Designing a minibinder against a Ner DNA-binding domain

A loop tyrosine offers its broad aromatic ring at a site otherwise rich in lysine and arginine. It belongs to the target, the Ner winged helix-turn-helix DNA-binding domain-containing protein from Deltaproteobacteria bacterium RIFOXYD12_FULL_56_24.

Target sequence: MDNQKPPQKPAERRAWIKYRLELAGYNFAKLSREHGLYRTAAKIALDKPYPRMERAIAEKIGVPPEVIWPERYQPVKQNSKRRRHKQ

Starting minibinder, 92 residues: NEEEEEGPPSPSDILLKNEFTKLLKAKGKEIIKKYKIIMKLIRKASLRTLKRAQRFLIDETEKNPIKDPNTIKYSHKIGESLFDLIEEREAQ

Structure prediction before any mutation:
Amino acid sequence: MDNQKPPQKPAERRAWIKYRLELAGYNFAKLSREHGLYRTAAKIALDKPYPRMERAIAEKIGVPPEVIWPERYQPVKQNSKRRRHKQ
Amino acid sequence: NEEEEEGPPSPSDILLKNEFTKLLKAKGKEIIKKYKIIMKLIRKASLRTLKRAQRFLIDETEKNPIKDPNTIKYSHKIGESLFDLIEEREAQ
């Protein structure tokens, strides 16, 4: 697994994030508790937009969140029917 | 392509949202009573309803952070259960 840039296929990206967190001495439960949240809260960011947890994960990995999840941080020109991500 | 969190709410979505709201406002022993009702509802809920409930809980508690320790305790138990149930259903 390339540990320097995130893969963009969903399953590979989830595994890469977990791996990079473990290298930093973290798991999702520890990160969640550090933010005063329940054990699996940080894992939600793997599957859906969750800006607070995306920033927390990115900080520990040392890669900006827009590099990990580029699809979540793009400008939106259409109406607001799709979920949006604020930076 | 629509994520299951979009579209008009179903009767189950509305009921669960209302019970969450009641839990967040409840005091004392009423918190536990609402928690038990919510747990029965989510154990039977569709994947779509579970995902919408998870989004609602995230958004509501970010907007209005919980301060009461018992409310925190039970909302956290609900959050963990929602995650586990969603993961289980998606694995099927």

At the start, the binder's third helix meets target Ile44, Lys48, Pro49, Tyr50 and Arg52, while its fourth lies along the target from Leu37 to Ile44, passing that tyrosine, Tyr38. All structures and binding changes here are computed by a model, and none is measured. Each design is made from the running best and compared with it.

What does R55K/F83D do to the starting design? Predicted affinity decreases sharply. Binder Arg55 hydrogen-bonds to the backbone of target Pro49, and binder Phe83 rests on target Thr40, Lys43 and Ile44. The mutant has no reliable modelled position. Putting a charge on that partly nonpolar patch is a plausible cause, though either mutation could contribute.

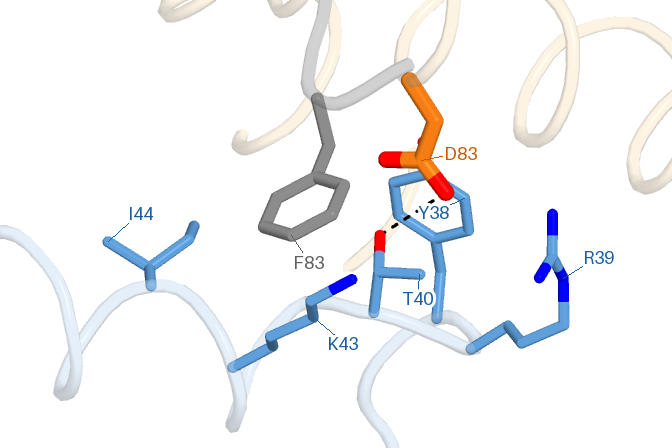
F83D near target Tyr38, Arg39, Thr40, Lys43 and Ile44, with the old side chain gray, the new one orange and target residues blue. Dashes in these pictures mark polar contacts in a single prediction; the discussion ignores those that don't recur across predictions.

How does E5G/F83P fare? It is expected to be a far weaker binder. Glycine cannot make the salt bridge from binder loop residue Glu5 to target Lys48. Proline removes the ring at binder position 83 and may also distort the fourth helix.

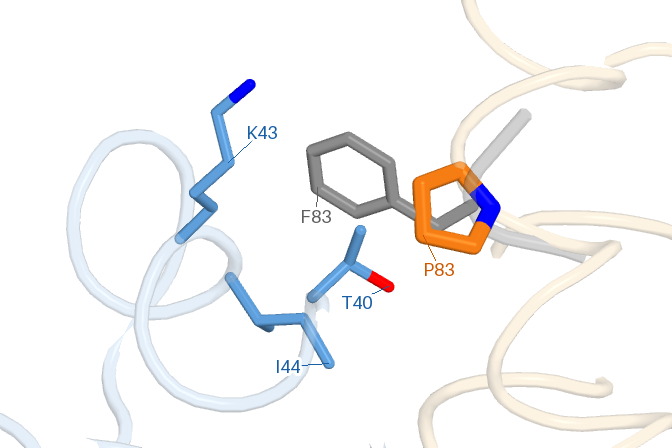
F83P beside target Thr40, Lys43 and Ile44.

What about N1D/E80L? The pair is predicted to be very damaging. Binder Asn1 has no lasting contact, whereas Glu80, on the fourth helix, lies against target Tyr38 and hydrogen-bonds to the backbone of Arg39. Leucine cannot form that bond, making it the likelier culprit.

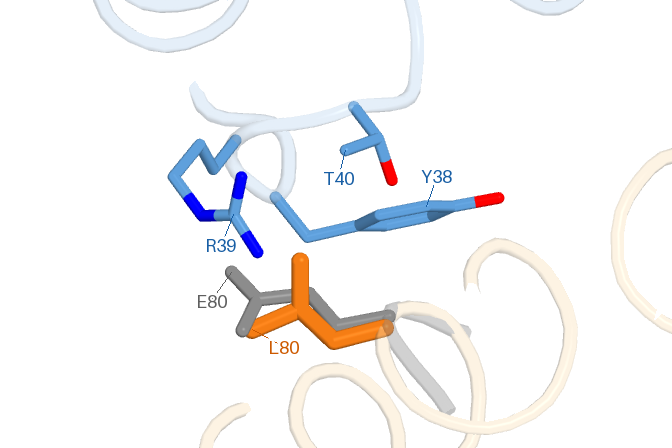
E80L beside target Tyr38, Arg39 and Thr40.

What follows from K51S? Predicted affinity increases, and this design becomes the running best. On the binder's third helix, Lys51 only grazes target Lys48, while serine hydrogen-bonds to it. Binder Gln54 also settles against that lysine, although Glu5 loses its salt bridge. A small hydroxyl probably suits this neighbor better than another positive charge.

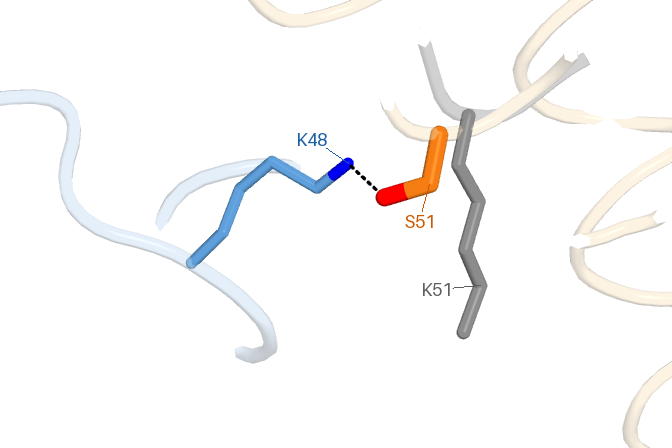
K51S next to target Lys48.

Does T71I make a difference? Predicted binding is essentially unchanged, and the mutation is not kept. Neither side chain at this fourth-helix position makes steady contact with the target.

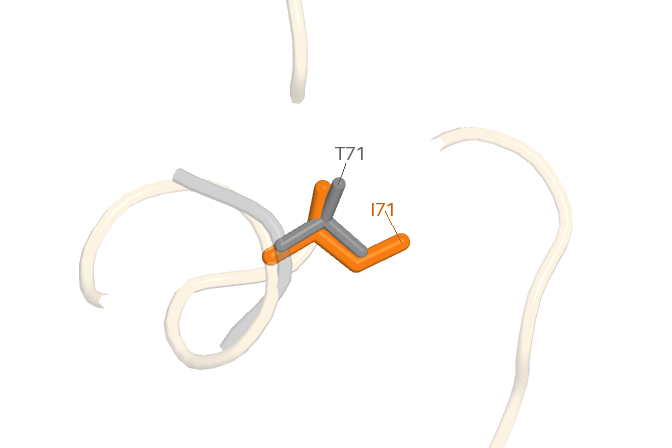
T71I, with no target residue near enough to draw.

What happens with Q54R? Predicted binding is much weaker. Binder Gln54, on the third helix, fits against target Ile44 and Lys48 and hydrogen-bonds to the lysine. Arginine is longer, positive and unable to accept such a bond, which may explain why no convincing complex emerges.

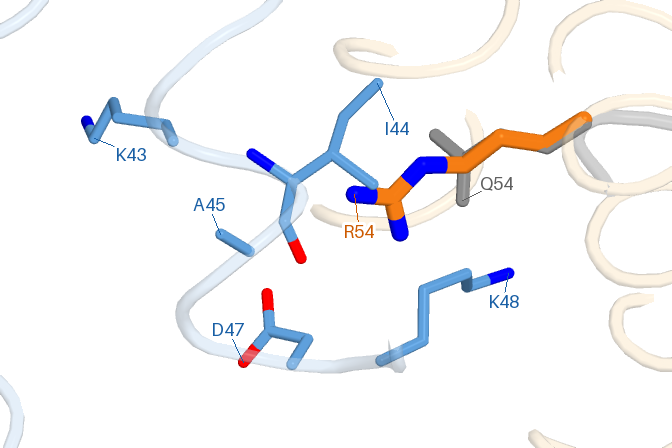
Q54R among target Lys43, Ile44, Asp47 and Lys48.

How does S51E/E80F compare? Predicted affinity decreases steeply. The binder gives up both the serine that bonds to target Lys48 and the glutamate that bonds to the backbone of target Arg39. An acid near a lysine and a ring near a tyrosine sound reasonable, but the pair yields no dependable complex, and the blame cannot be divided.

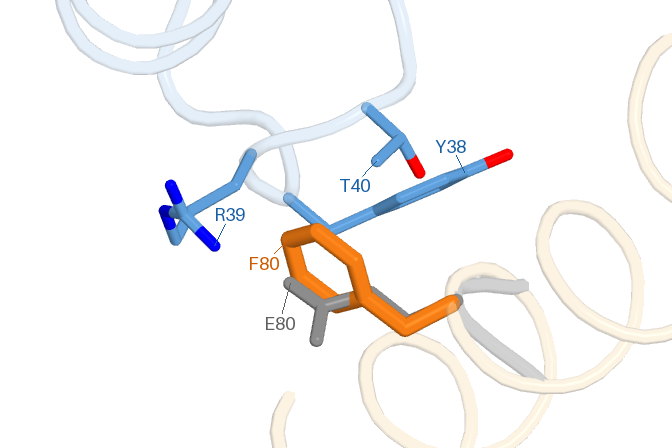
E80F near target Tyr38, Arg39 and Thr40.

And E80Q/F83R? This is expected to be a much weaker binder. Glutamine removes the binder's negative charge near target Arg39, while arginine replaces a ring with a positive charge beside target Lys43. Both could be poor matches for this basic surface.

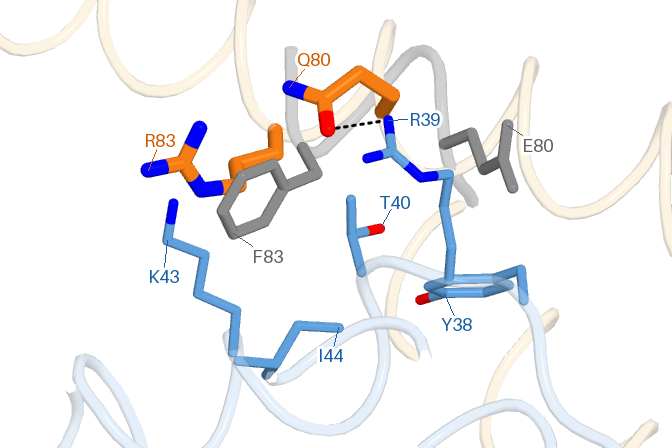
E80Q/F83R facing target Tyr38, Arg39, Thr40, Lys43 and Ile44.

What is the effect of G79K? It is predicted to be severely damaging. Binder Gly79, in the fourth helix, only brushes target Tyr38. There may be no room for a long, charged side chain, so a light contact need not mean a free position.

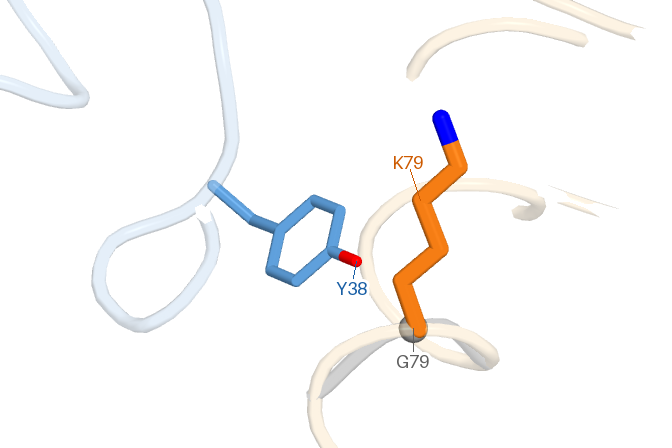
G79K beside target Tyr38.

Where does E62Q lead? Predicted affinity decreases greatly. In the running best, Glu62 on the binder's third helix lies against target Tyr50 and Arg52. Glutamine is nearly the same size but neutral, which suggests that negative charge near the arginine matters.

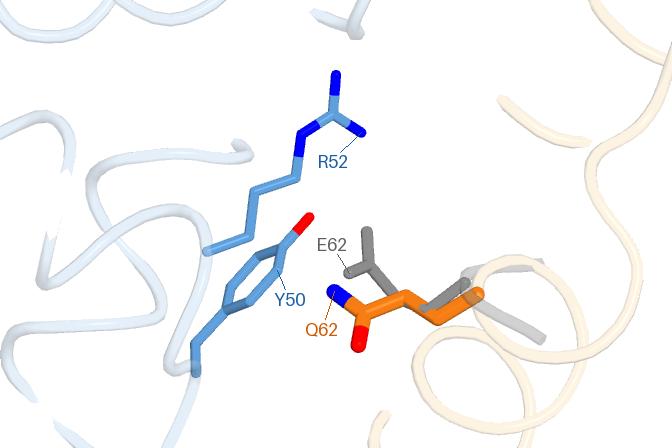
E62Q near target Tyr50 and Arg52.

What comes of E80M/E87D? Predicted binding is far weaker. Methionine might still cover target Tyr38, but is a poor substitute for glutamate in bonding to the backbone of target Arg39. Binder Glu87 only skims target Lys43, so shortening it seems the lesser change, though it is not tested alone.

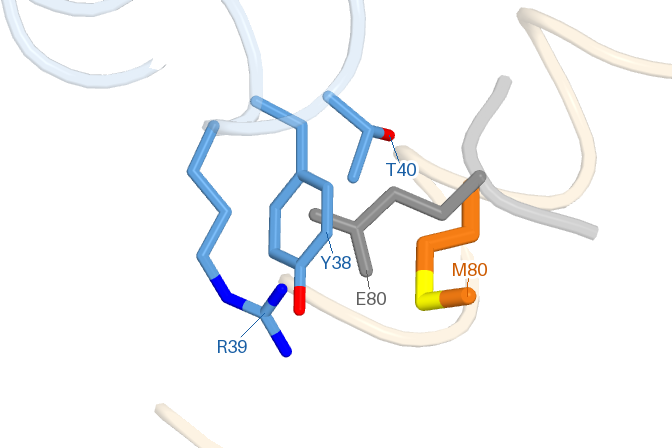
E80M with target Tyr38, Arg39 and Thr40.

How does Q54L/E62D turn out? The combination is predicted to be highly damaging. Leucine lacks the amide with which binder Gln54 bonds to target Lys48, and aspartate shortens the acid facing target Tyr50 and Arg52. This design alone cannot separate the two effects.

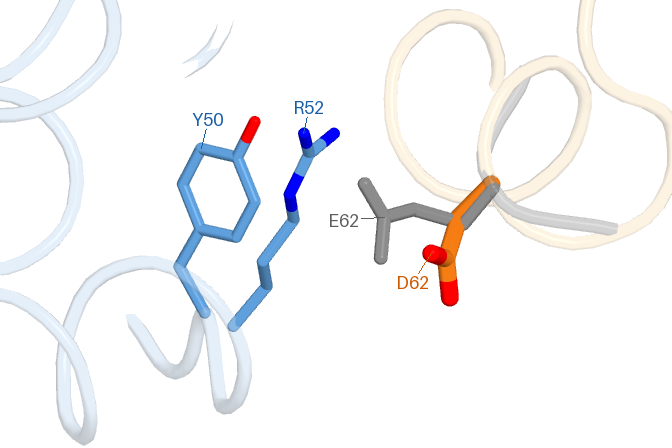
E62D beside target Tyr50 and Arg52.

What does E80T do? Predicted affinity decreases markedly. This single mutation shows that binder Glu80 matters in its own right. Short, branched threonine probably cannot both lie along target Tyr38 and reach the backbone of Arg39, and it carries no charge.

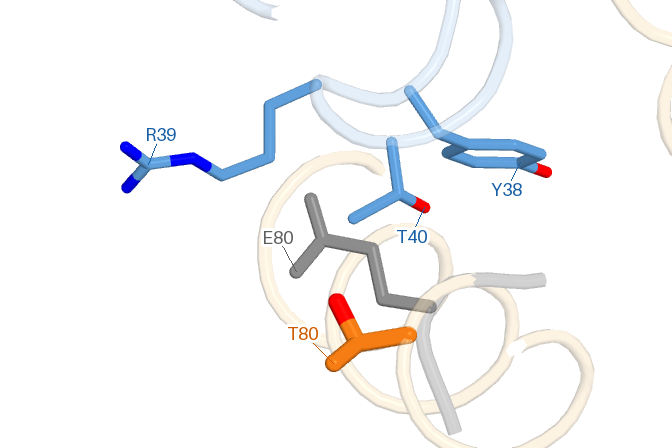
E80T near target Tyr38, Arg39 and Thr40.

What about H76L? The design is expected to be a far weaker binder. His76, on the binder's fourth helix, nestles against target Leu37 and Tyr38. Its flat, polar ring may fit this loop in a way that branched leucine cannot.

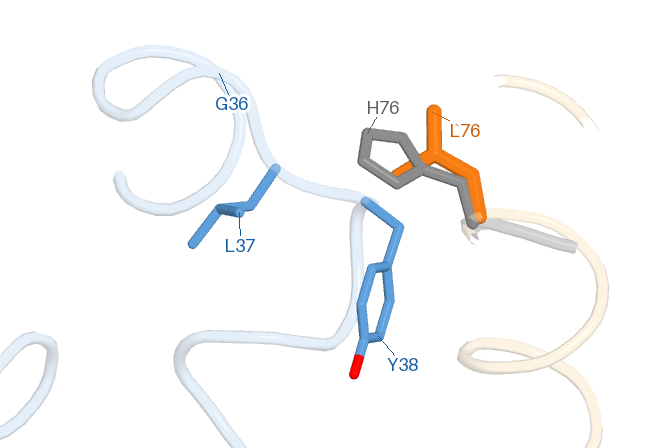
H76L beside target Gly36, Leu37 and Tyr38.

How does E62D/F83Y fare? Predicted binding is stronger, and both mutations join K51S in the running best. The binder shifts on the target. Its Asp62 forms a salt bridge with target Arg52 and no longer lies on Tyr50, while its Tyr83 keeps the ring contacts with target Thr40, Lys43 and Ile44. Binder Gln54 loses its packing against target Lys48. Both mutations preserve the side chain's basic character, acid for acid and ring for ring, and neither can take sole credit. The result does point to Q54L as the likelier problem in Q54L/E62D.

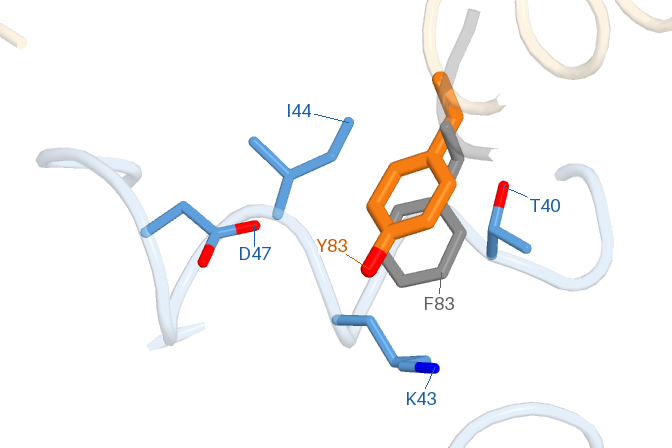
F83Y with target Thr40, Lys43, Ile44 and Asp47.

What happens with K34R/E80Y? Predicted affinity decreases heavily. Binder Lys34, on the second helix, has no stable target contact, so suspicion falls on losing Glu80 again. Tyrosine is bulky and neutral, and presumably cannot reproduce its fit with target Tyr38 and Arg39.

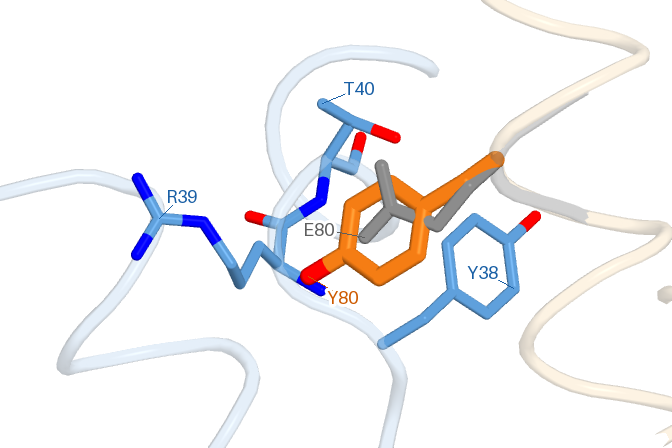
E80Y beside target Tyr38, Arg39 and Thr40.

What is the effect of F20Y/R55Q? The pair is predicted to be advantageous and enters the running best. Binder Gln55 retains the hydrogen bond to the backbone of target Pro49 and now leans on target Lys48, as do binder Gln54 and Ile58. Binder Asp62 loses its salt bridge. Removing another positive charge near Lys48 plausibly helps. Position 20, on the binder's first helix, makes no steady contact before or after, but an indirect contribution remains possible.

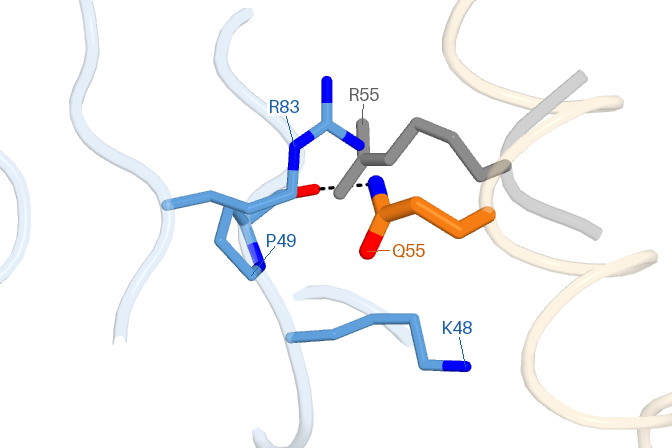
R55Q near target Lys48, Pro49 and Arg83.

Does E5G matter by itself? It is predicted to be tolerated, with no real change, and is not carried forward. Binder Glu5 has already lost its salt bridge, and glycine gains no contact. This hints that proline drives the loss in E5G/F83P, although that design is made from a binder that still has the bridge.

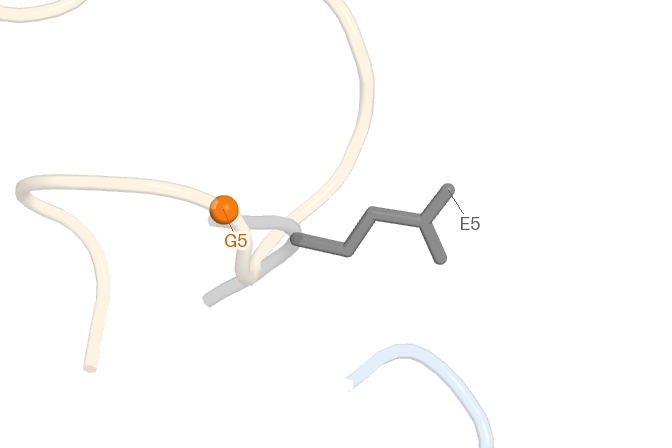
E5G, with no target residue close enough to show.

How does Q55E/D59Q compare? Predicted binding is weaker, so the running best stands. Binder Glu55 gains a salt bridge to target Lys48 but loses the bond to the backbone of Pro49, and binder Ile58 leaves Lys48. Binder Leu57 now meets target Tyr38, Asp62 regains its bridge to target Arg52, and binder position 59 remains without a steady contact. The backbone bond may outweigh the gains, but these mixed changes do not settle the cause.

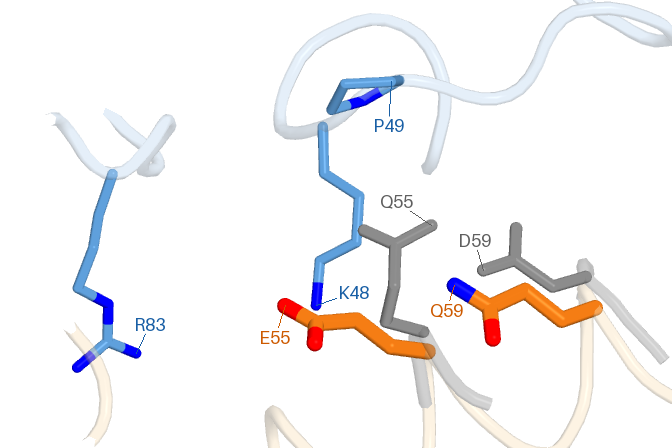
Q55E/D59Q with target Lys48, Pro49 and Arg83.

The best design overall carries F20Y/K51S/R55Q/E62D/F83Y. Its interface is confidently modelled, and it is expected to be a much stronger binder than the start.

Final sequence: NEEEEEGPPSPSDILLKNEYTKLLKAKGKEIIKKYKIIMKLIRKASLRTLSRAQQFLIDETDKNPIKDPNTIKYSHKIGESLYDLIEEREAQ

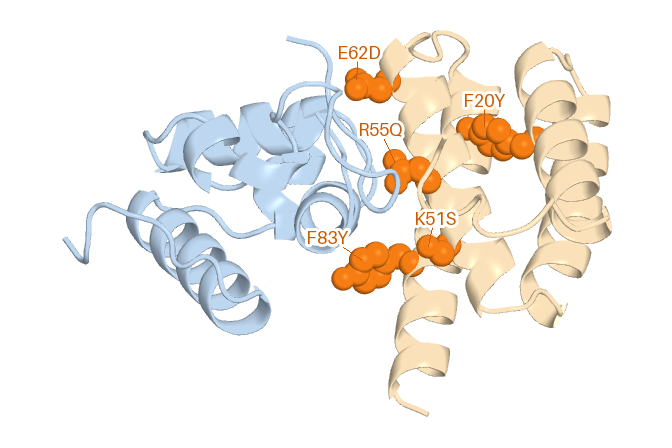
The whole final complex, with the target pale blue, the binder pale orange and side chains that differ from the start as orange spheres.

On the binder's third helix, the predictions favor neutral, polar side chains around target Lys48. Ser51 and Gln54 hydrogen-bond to it, and Gln55 reaches the backbone of target Pro49. Nonpolar binder Ile58 covers target Ile44, Lys48 and Tyr50. An acid is favored at binder position 62, although its salt bridge comes and goes and is absent from the final model.

On the fourth helix, they favor His76 against target Leu37 and Tyr38, Glu80 against Tyr38, and an aromatic ring at position 83 over target Thr40, Lys43 and Ile44. Binder Asp84, never varied, forms a salt bridge with target Arg39. The predictions argue against positive charge near target Lys48, lysine in place of binder Gly79, a charged residue or proline at binder position 83, and replacing Glu80, since every design lacking it has far weaker predicted binding.